# Fitting a minibinder to a PqqD family protein

How can one small protein satisfy an oily groove, an exposed strand and a scattering of charges at once? That is the problem posed by this site on a PqqD family protein from Micrococcaceae. Nonpolar surfaces need side chains that fit, while backbone groups and charges need partners to replace the water they give up.

Target sequence: MDKWYRPSGIAFELCEEAVYVLDLRDLQGDLRPRALQGPAAAIWLTLGTVDSPCPELDLVKSVAEEYGMELHEIEGPALDFLRDLESAGLAERMHA

Starting binder, 64 residues: SRFASQAEIAAGMSPEEREERKRRIVENLGSGKYIHDALGDSEDLSEEEKKRHRKPGEKLLSRL

Predicted structure:
Amino acid sequence: MDKWYRPSGIAFELCEEAVYVLDLRDLQGDLRPRALQGPAAAIWLTLGTVDSPCPELDLVKSVAEEYGMELHEIEGPALDFLRDLESAGLAERMHA
Amino acid sequence: SRFASQAEIAAGMSPEEREERKRRIVENLGSGKYIHDALGDSEDLSEEEKKRHRKPGEKLLSRL
Repeated sequence: MDKWYRPSGIAFELCEEAVYVLDLRDLQGDLRPRALQGPAAAIWLTLGTVDSPCPELDLVKSVAEEYGMELHEIEGPALDFLRDLESAGLAERMHA
Repeated sequence: SRFASQAEIAAGMSPEEREERKRRIVENLGSGKYIHDALGDSEDLSEEEKKRHRKPGEKLLSRL
């Protein structure tokens, strides 16, 4: 089972049910703050750290519970979004 | 404003509205529509949404 974590070096700000993130590791590129809203913010905030990464199933269960959804209703889309975060450099996974 | 409980939000909805909300969550997570450029280049945002994101986005940049 994969475990997920927020890389160190990402600045963030919580405001009005959104999280705003900025990757400080890419100071030479386009520094573009991103907004994560609603369930996306919940997913990103549930990621672990490199020292204590969050098991994928625990992450998805937590978000499903928050939104009153069954696990099977949200698991697929949530995993797709985790891969989008990984592609954007905002989440990393650790294979177990 | 302030974070509201998702359970309280759902309790104010009809069964049909709750199902539509679930469908939107599934669709938007699956398509990546919940991740946007905070400073105004996001494709699917209304002008109100762009305005809401600008100040927190600028605040993050000021920390550089």

The binder's second helix lays Leu29 among target Pro39, Ile43, Ile74, Pro77 and Phe81. Binder residues 34 to 38 run along the target strand around Ala35, and the third helix covers target Tyr20 and Leu22.

Every structure and outcome here is a computed prediction, untested by experiment. Each trial makes substitutions in the parent, the best design up to that point.

## Trial 1: Ser1 to Asn, Leu39 to Lys, Arg52 to Lys

In the parent, Ser1 has no stable contact, Leu39 rests on target Pro33, and Arg52 grazes target Glu16, Tyr20 and Gln37. The variant ranks worse and is dropped. Its placement on the target is uncertain, so contacts cannot show which substitution is responsible.

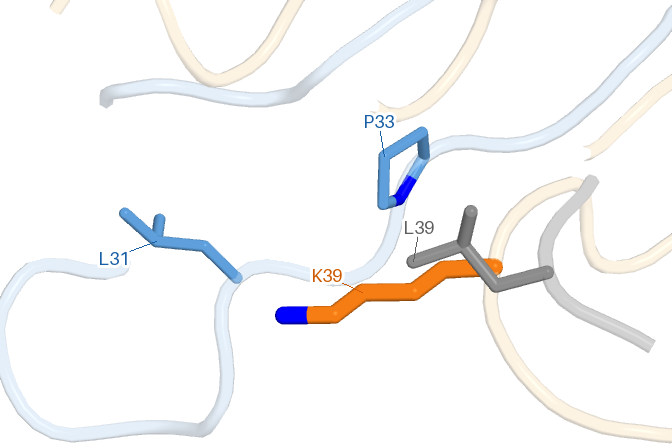
Leu39 to Lys near target Leu31 and Pro33, with the old side chain gray, the new one orange and target residues blue. These views use one predicted model apiece and draw its polar contacts as dashes; some don't hold up in repeat predictions, and the text doesn't count them.

## Trial 2: Val26 to Ala

Val26, in the second helix, sits against target Pro77. Alanine ranks better and is carried forward. It only brushes target Glu73 and Pro77, but binder Leu29 now reaches target Ala78, and binder Lys22 packs against Glu73. A smaller side chain may let the helix settle closer.

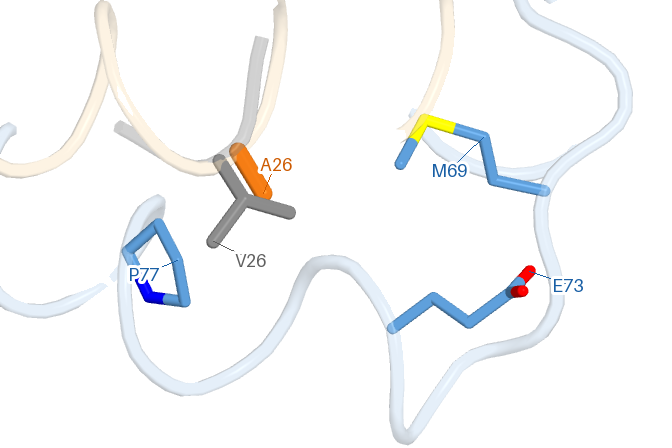
Val26 to Ala, with target Met69, Glu73 and Pro77.

## Trial 3: Gln6 to Glu

Gln6, in the first helix, lies against target Glu66 and Tyr67. The ranking is essentially unchanged, so the parent stays. Glu6 keeps Tyr67 and lets go of Glu66, suggesting that this contact matters little.

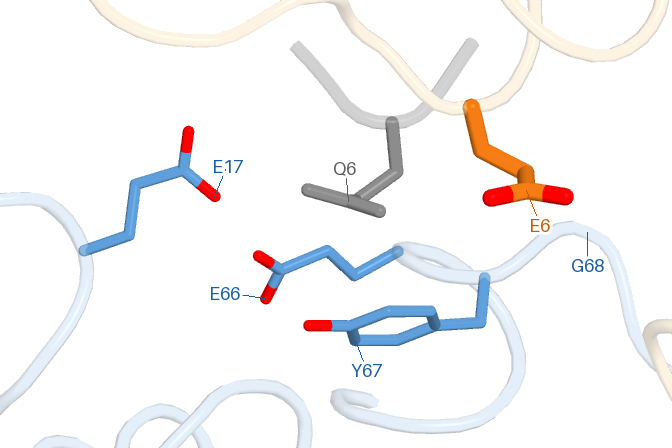
Gln6 to Glu, with target Glu66, Tyr67 and Gly68.

## Trial 4: Tyr34 to Phe

Tyr34 forms a backbone hydrogen bond with target Gln37 and packs against Gln37 and Pro39. Removing its hydroxyl brings a predicted loss. Phe34 keeps those contacts and adds target Ala40, so the contacts leave the loss unexplained.

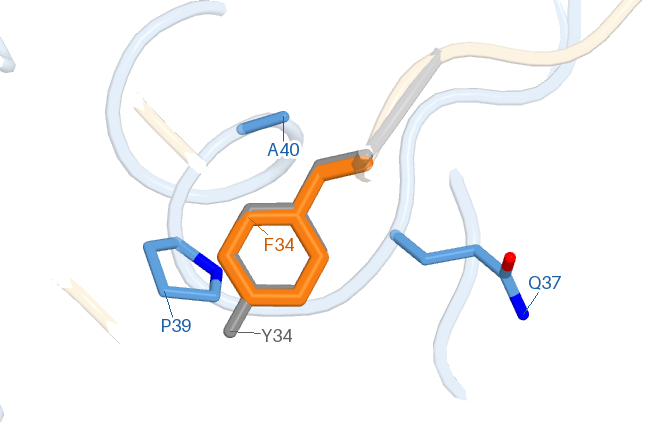
Tyr34 to Phe, with target Gln37, Pro39 and Ala40.

## Trial 5: Arg21 to Phe, His53 to Trp, Leu61 to Phe

Arg21 skims target Tyr67, and Leu61 touches target Pro33. His53 hydrogen-bonds to target Tyr20 and nestles against Ala35 and Gln37. This variant ranks far worse, with no reliably predicted binding mode. The large rings may crowd the interface, though none can be blamed individually.

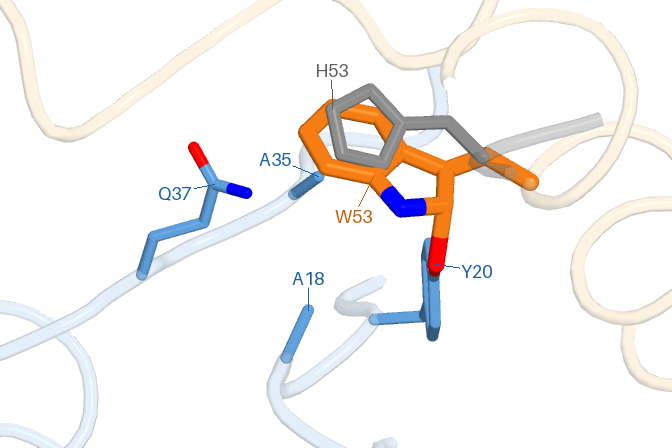
His53 to Trp, with target Tyr20, Ala35 and Gln37.

## Trial 6: Arg21 to Tyr

Arg21 makes only glancing contact with target Tyr67. Tyrosine ranks about level with the parent and is not kept. Its contact is just as light, so this peripheral position appears to tolerate a ring without profiting from it.

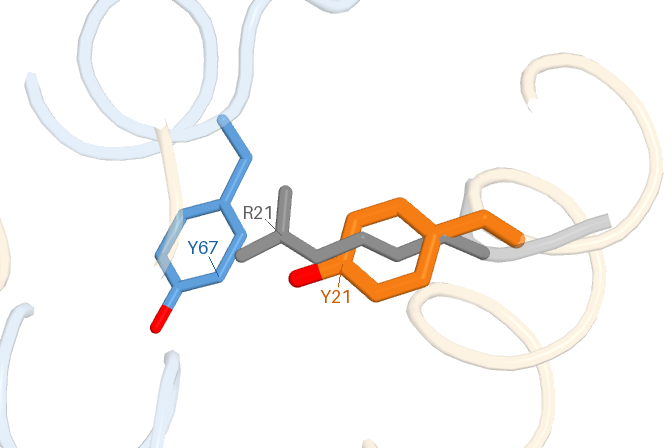
Arg21 to Tyr beside target Tyr67.

## Trial 7: Phe3 to Trp, Gly30 to Pro, Ala38 to Phe

Phe3 touches target Leu14, Glu17, Ala41 and Leu45, while Gly30 just reaches target Pro77 and Asp80. Ala38 contacts target Tyr20 and pairs its backbone with Pro33. Together the substitutions rank worse.

Trp3 trades Ala41 and Leu45 for Glu16 and Ala18, and Pro30 presses on Pro77 and Asp80. Phe38 adds Arg34 and Ala35 but loses the backbone bond. That lost bond, or a proline straining the helix, could outweigh the added packing.

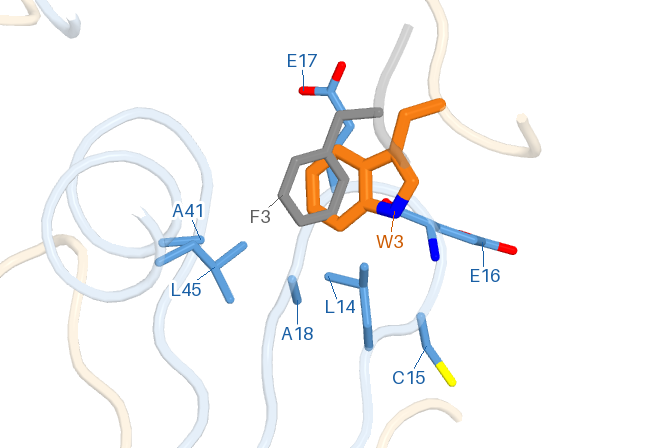
Phe3 to Trp, with target Leu14, Glu17, Ala41, Leu45 and their neighbors.

## Trial 8: Pro56 to Glu

Pro56, in the third helix, rests on target Cys15 and Tyr20. Glutamate yields a predicted gain and joins the parent. It touches the same residues, so the benefit may lie within the binder: unlike proline, glutamate has a backbone NH to support the helix.

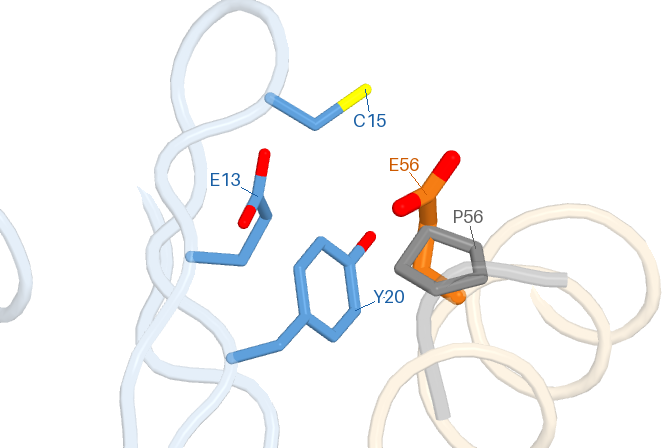
Pro56 to Glu, with target Glu13, Cys15 and Tyr20.

## Trial 9: Gln6 to His, Tyr34 to Asp, Glu56 to Asp

Gln6 lies on target Glu66 and Tyr67, Tyr34 on the backbone-bonded Gln37 plus Pro39 and Ala40, and Glu56 on Cys15 and Tyr20. The predicted loss is large.

His6 has no lasting contact, and Asp34 merely brushes target Ala35 and Leu36, its backbone bond gone. Asp56 keeps its partners and adds a hydrogen bond to Tyr20. Losing the ring at 34 is a plausible cause, but it is not isolated here.

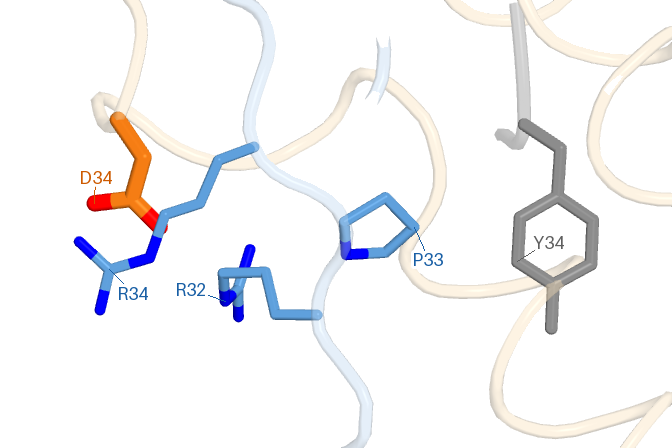
Tyr34 to Asp, with the old binder laid onto the new pose, near target Arg32, Pro33 and Arg34.

## Trial 10: Gln6 to Glu, Ile35 to Met, His36 to Tyr

Gln6 touches target Glu66 and Tyr67. On the binder's strand, Ile35 meets target Leu36 and Phe81, while His36 bonds to the backbone of target Ala35 and also hydrogen-bonds to Gln37. The combination ranks better, and all three substitutions are kept.

Met35 extends to target Arg34 and Asp84, as a longer, flexible side chain can. Tyr36 retains the backbone bond and packs against Gln37 without hydrogen-bonding to it. Glu6 again touches only Tyr67 and was neutral alone, so the gain probably comes from the strand substitutions.

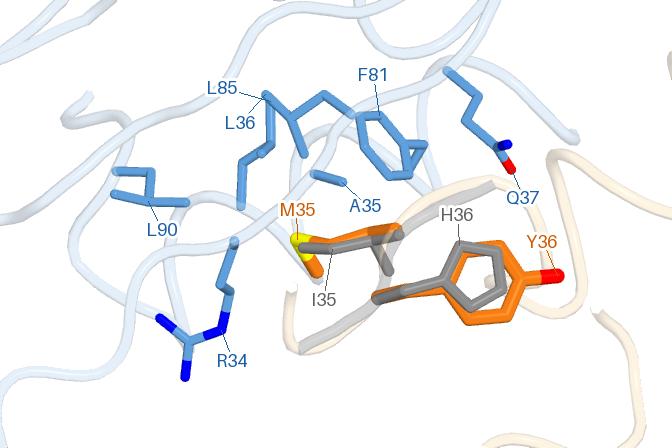
Ile35 to Met and His36 to Tyr, with target Arg34 through Gln37 and Phe81.

## Trial 11: Leu29 to Tyr

Leu29 fills the groove lined by target Pro39, Ile43, Ile74, Pro77, Ala78 and Phe81. With tyrosine, the design ranks worse. The new residue hydrogen-bonds to the Pro39 backbone and reaches Val63, but leaves Ile43 and Ala78. A flat ring probably matches this hollow less well than branched leucine.

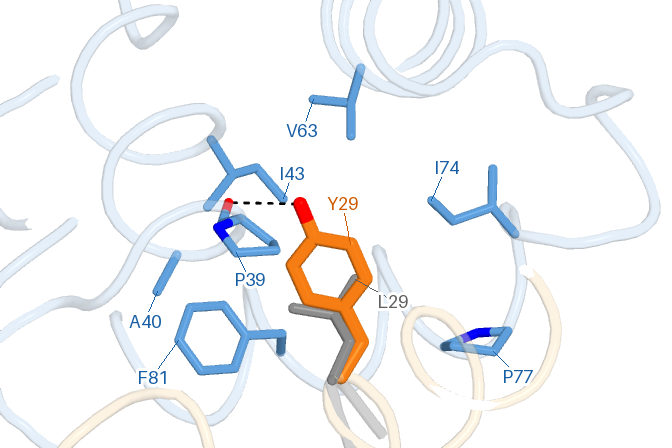
Leu29 to Tyr, with target Pro39, Ile43, Val63, Ile74, Pro77 and Phe81.

## Trial 12: Leu29 to Phe, Arg52 to Tyr

Leu29 occupies the same groove, and Arg52 forms a salt bridge with target Glu16. The result is a predicted loss. Phe29 keeps all of leucine's partners, while Tyr52 gives up the bridge and leans on target Glu17. Either could be responsible, although a poor ring fit would agree with trial 11.

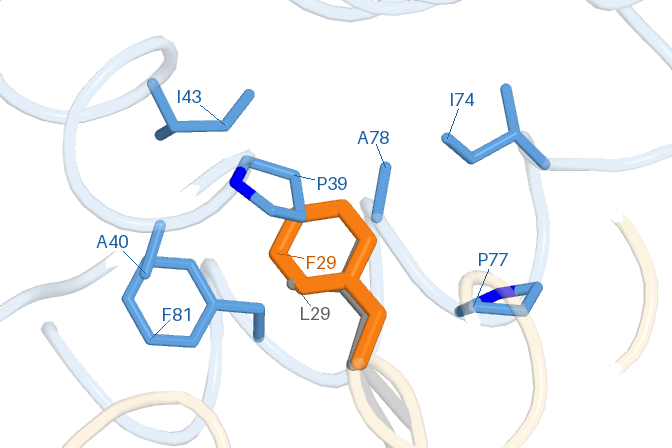
Leu29 to Phe, with target Pro39, Ile43, Ile74, Pro77, Ala78 and Phe81.

## Trial 13: His53 to Glu

His53 hydrogen-bonds to target Tyr20 and Gln37 and packs against both, as well as Ala35. Glutamate ranks worse. It preserves the hydrogen bonds but packs only against Tyr20, suggesting that histidine's shape matters alongside its polarity.

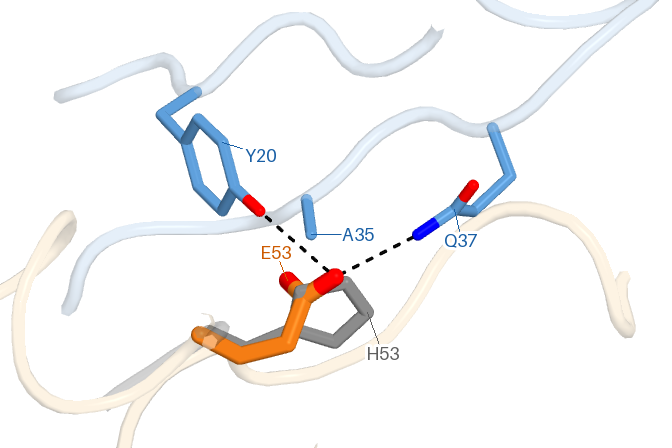
His53 to Glu, with target Tyr20, Ala35 and Gln37.

## Trial 14: Phe3 to Tyr, Leu29 to Ala, Tyr36 to Arg

Phe3 contacts target Leu14, Glu17, Ala41 and Leu45. Leu29 fills its groove, and Tyr36 lies on target Gln37 while bonding to the Ala35 backbone. This design ranks far worse.

The binder shifts position. Tyr3 retains only Leu45, Ala29 only Pro77 and Phe81, and Arg36 only the backbone bond. An underfilled groove is a likely contributor, but all three positions lose packing.

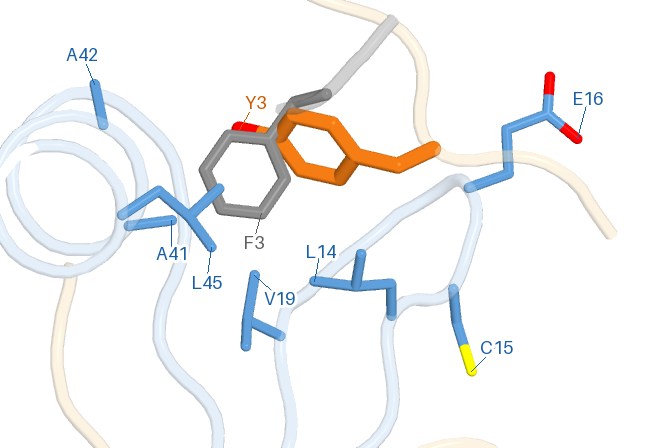
Phe3 to Tyr, with the old binder laid onto the new pose, near target Leu14, Ala41 and Leu45.

## Trial 15: Leu45 to Pro

Binder Leu45 sits in a loop, scarcely touching target Gln37. Proline causes a large predicted loss. It makes no consistent contact, and binder His53 stops packing against target Ala35 and Gln37. Proline may reshape the loop that positions the third helix.

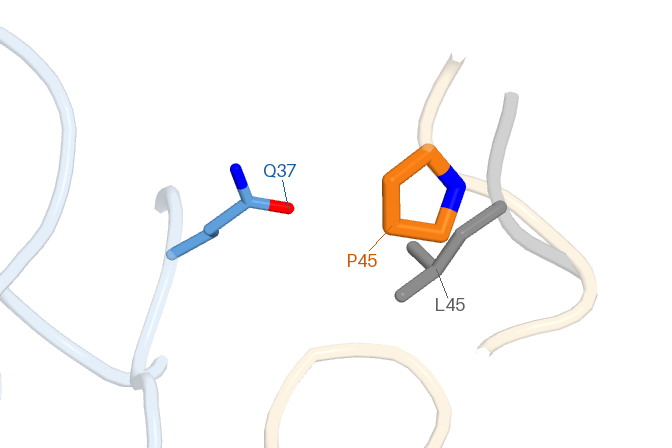
Binder Leu45 to Pro near target Gln37.

## Trial 16: Lys22 to Asp, Arg52 to Glu

Lys22 packs against target Met69 and forms a salt bridge with Glu73, while Arg52 forms one with target Glu16. Reversing both charges ranks better, giving a new parent.

Asp22 keeps Met69 but sits near the like-charged Glu73, and Glu52 only grazes target Tyr20. Elsewhere, binder Ala7 and Arg21 gain hydrogen bonds to the backbones of target Glu66 and Tyr67, respectively, while binder Phe3 leaves Leu14 and Glu17. The new bonds may outweigh the exposed salt bridges, but neither substitution is tested alone.

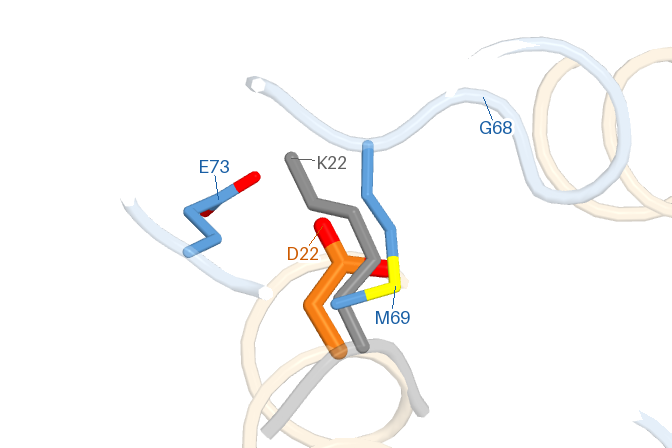
Lys22 to Asp, with target Gly68, Met69 and Glu73.

## Trial 17: Arg18 to Lys

Arg18, in the second helix, has no persistent target contact. Lysine leaves the ranking about the same, and the parent stands. Lys18 hydrogen-bonds to the backbone of target Gly68, a bond that may add little in competition with water.

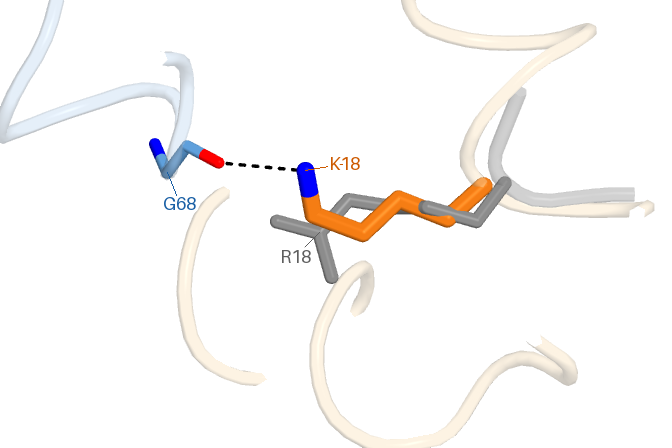
Arg18 to Lys beside target Gly68.

## Trial 18: Gly32 to Tyr, Met35 to Ile, Leu61 to Ile

Gly32 lightly touches target Asp84. Met35 contacts target Leu36, Phe81 and Asp84, and Leu61 covers target Leu22, Leu31 and Pro33. The variant ranks far worse, and its docking is too uncertain to interpret. Earlier parents accommodate Ile35, which casts some suspicion on the other two substitutions.

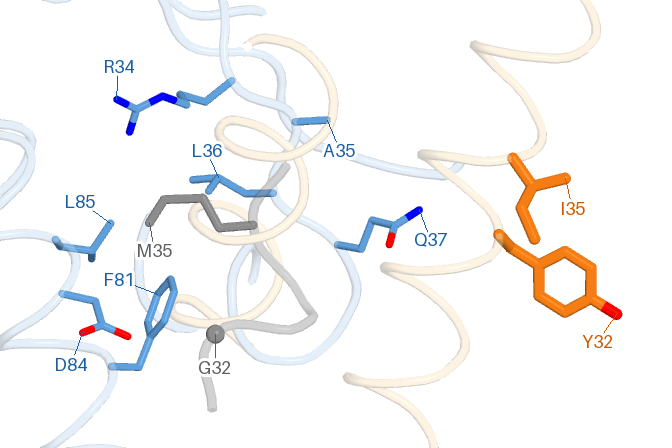
Met35 to Ile and Gly32 to Tyr, with the variant laid onto the earlier design's pose, near target Leu36, Phe81 and Asp84.

## What this target wants from a binder

The best design comes from trial 16. It carries Glu6, Asp22, Ala26, Met35, Tyr36, Glu52 and Glu56, ranks far better than the start, and has a confidently predicted interface.

Final sequence: SRFASEAEIAAGMSPEEREERDRRIAENLGSGKYMYDALGDSEDLSEEEKKEHRKEGEKLLSRL

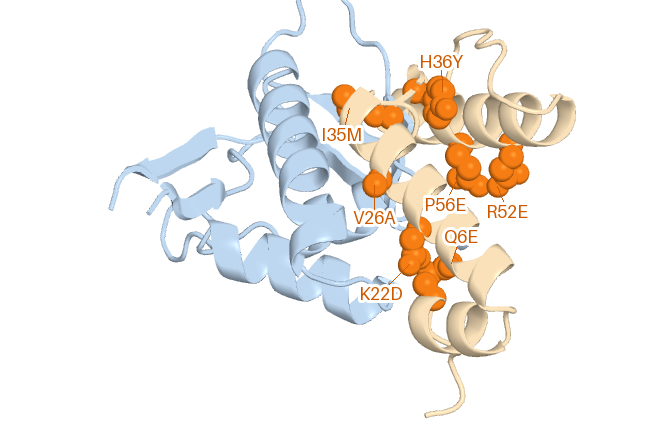
The final complex, with the target pale blue, the binder pale orange and side chains that differ from the start as orange spheres.

In the groove beside target Phe81, the predictions favor leucine at binder position 29, with a small alanine at 26. Along the target strand, they favor backbone pairing through binder Tyr34, Tyr36 and Ala38, with tyrosine preferred to phenylalanine at 34. Met35 and Tyr36 are supported as part of a combination.

Around target Tyr20, the favored binder residues are His53, which both packs and hydrogen-bonds, and glutamate rather than proline at 56. Binder Leu60, Leu61 and Leu64 cover the nonpolar patch around target Leu22, though none is tested alone. Charge appears more negotiable at binder positions 6, 22 and 52.

The predictions argue against proline at binder position 45, a ring at 29, glutamate at 53, and combinations that strip packing from the groove or break the strand pairing. Extra contacts alone do not ensure a predicted gain: this target appears to reward close fit and a well-placed backbone.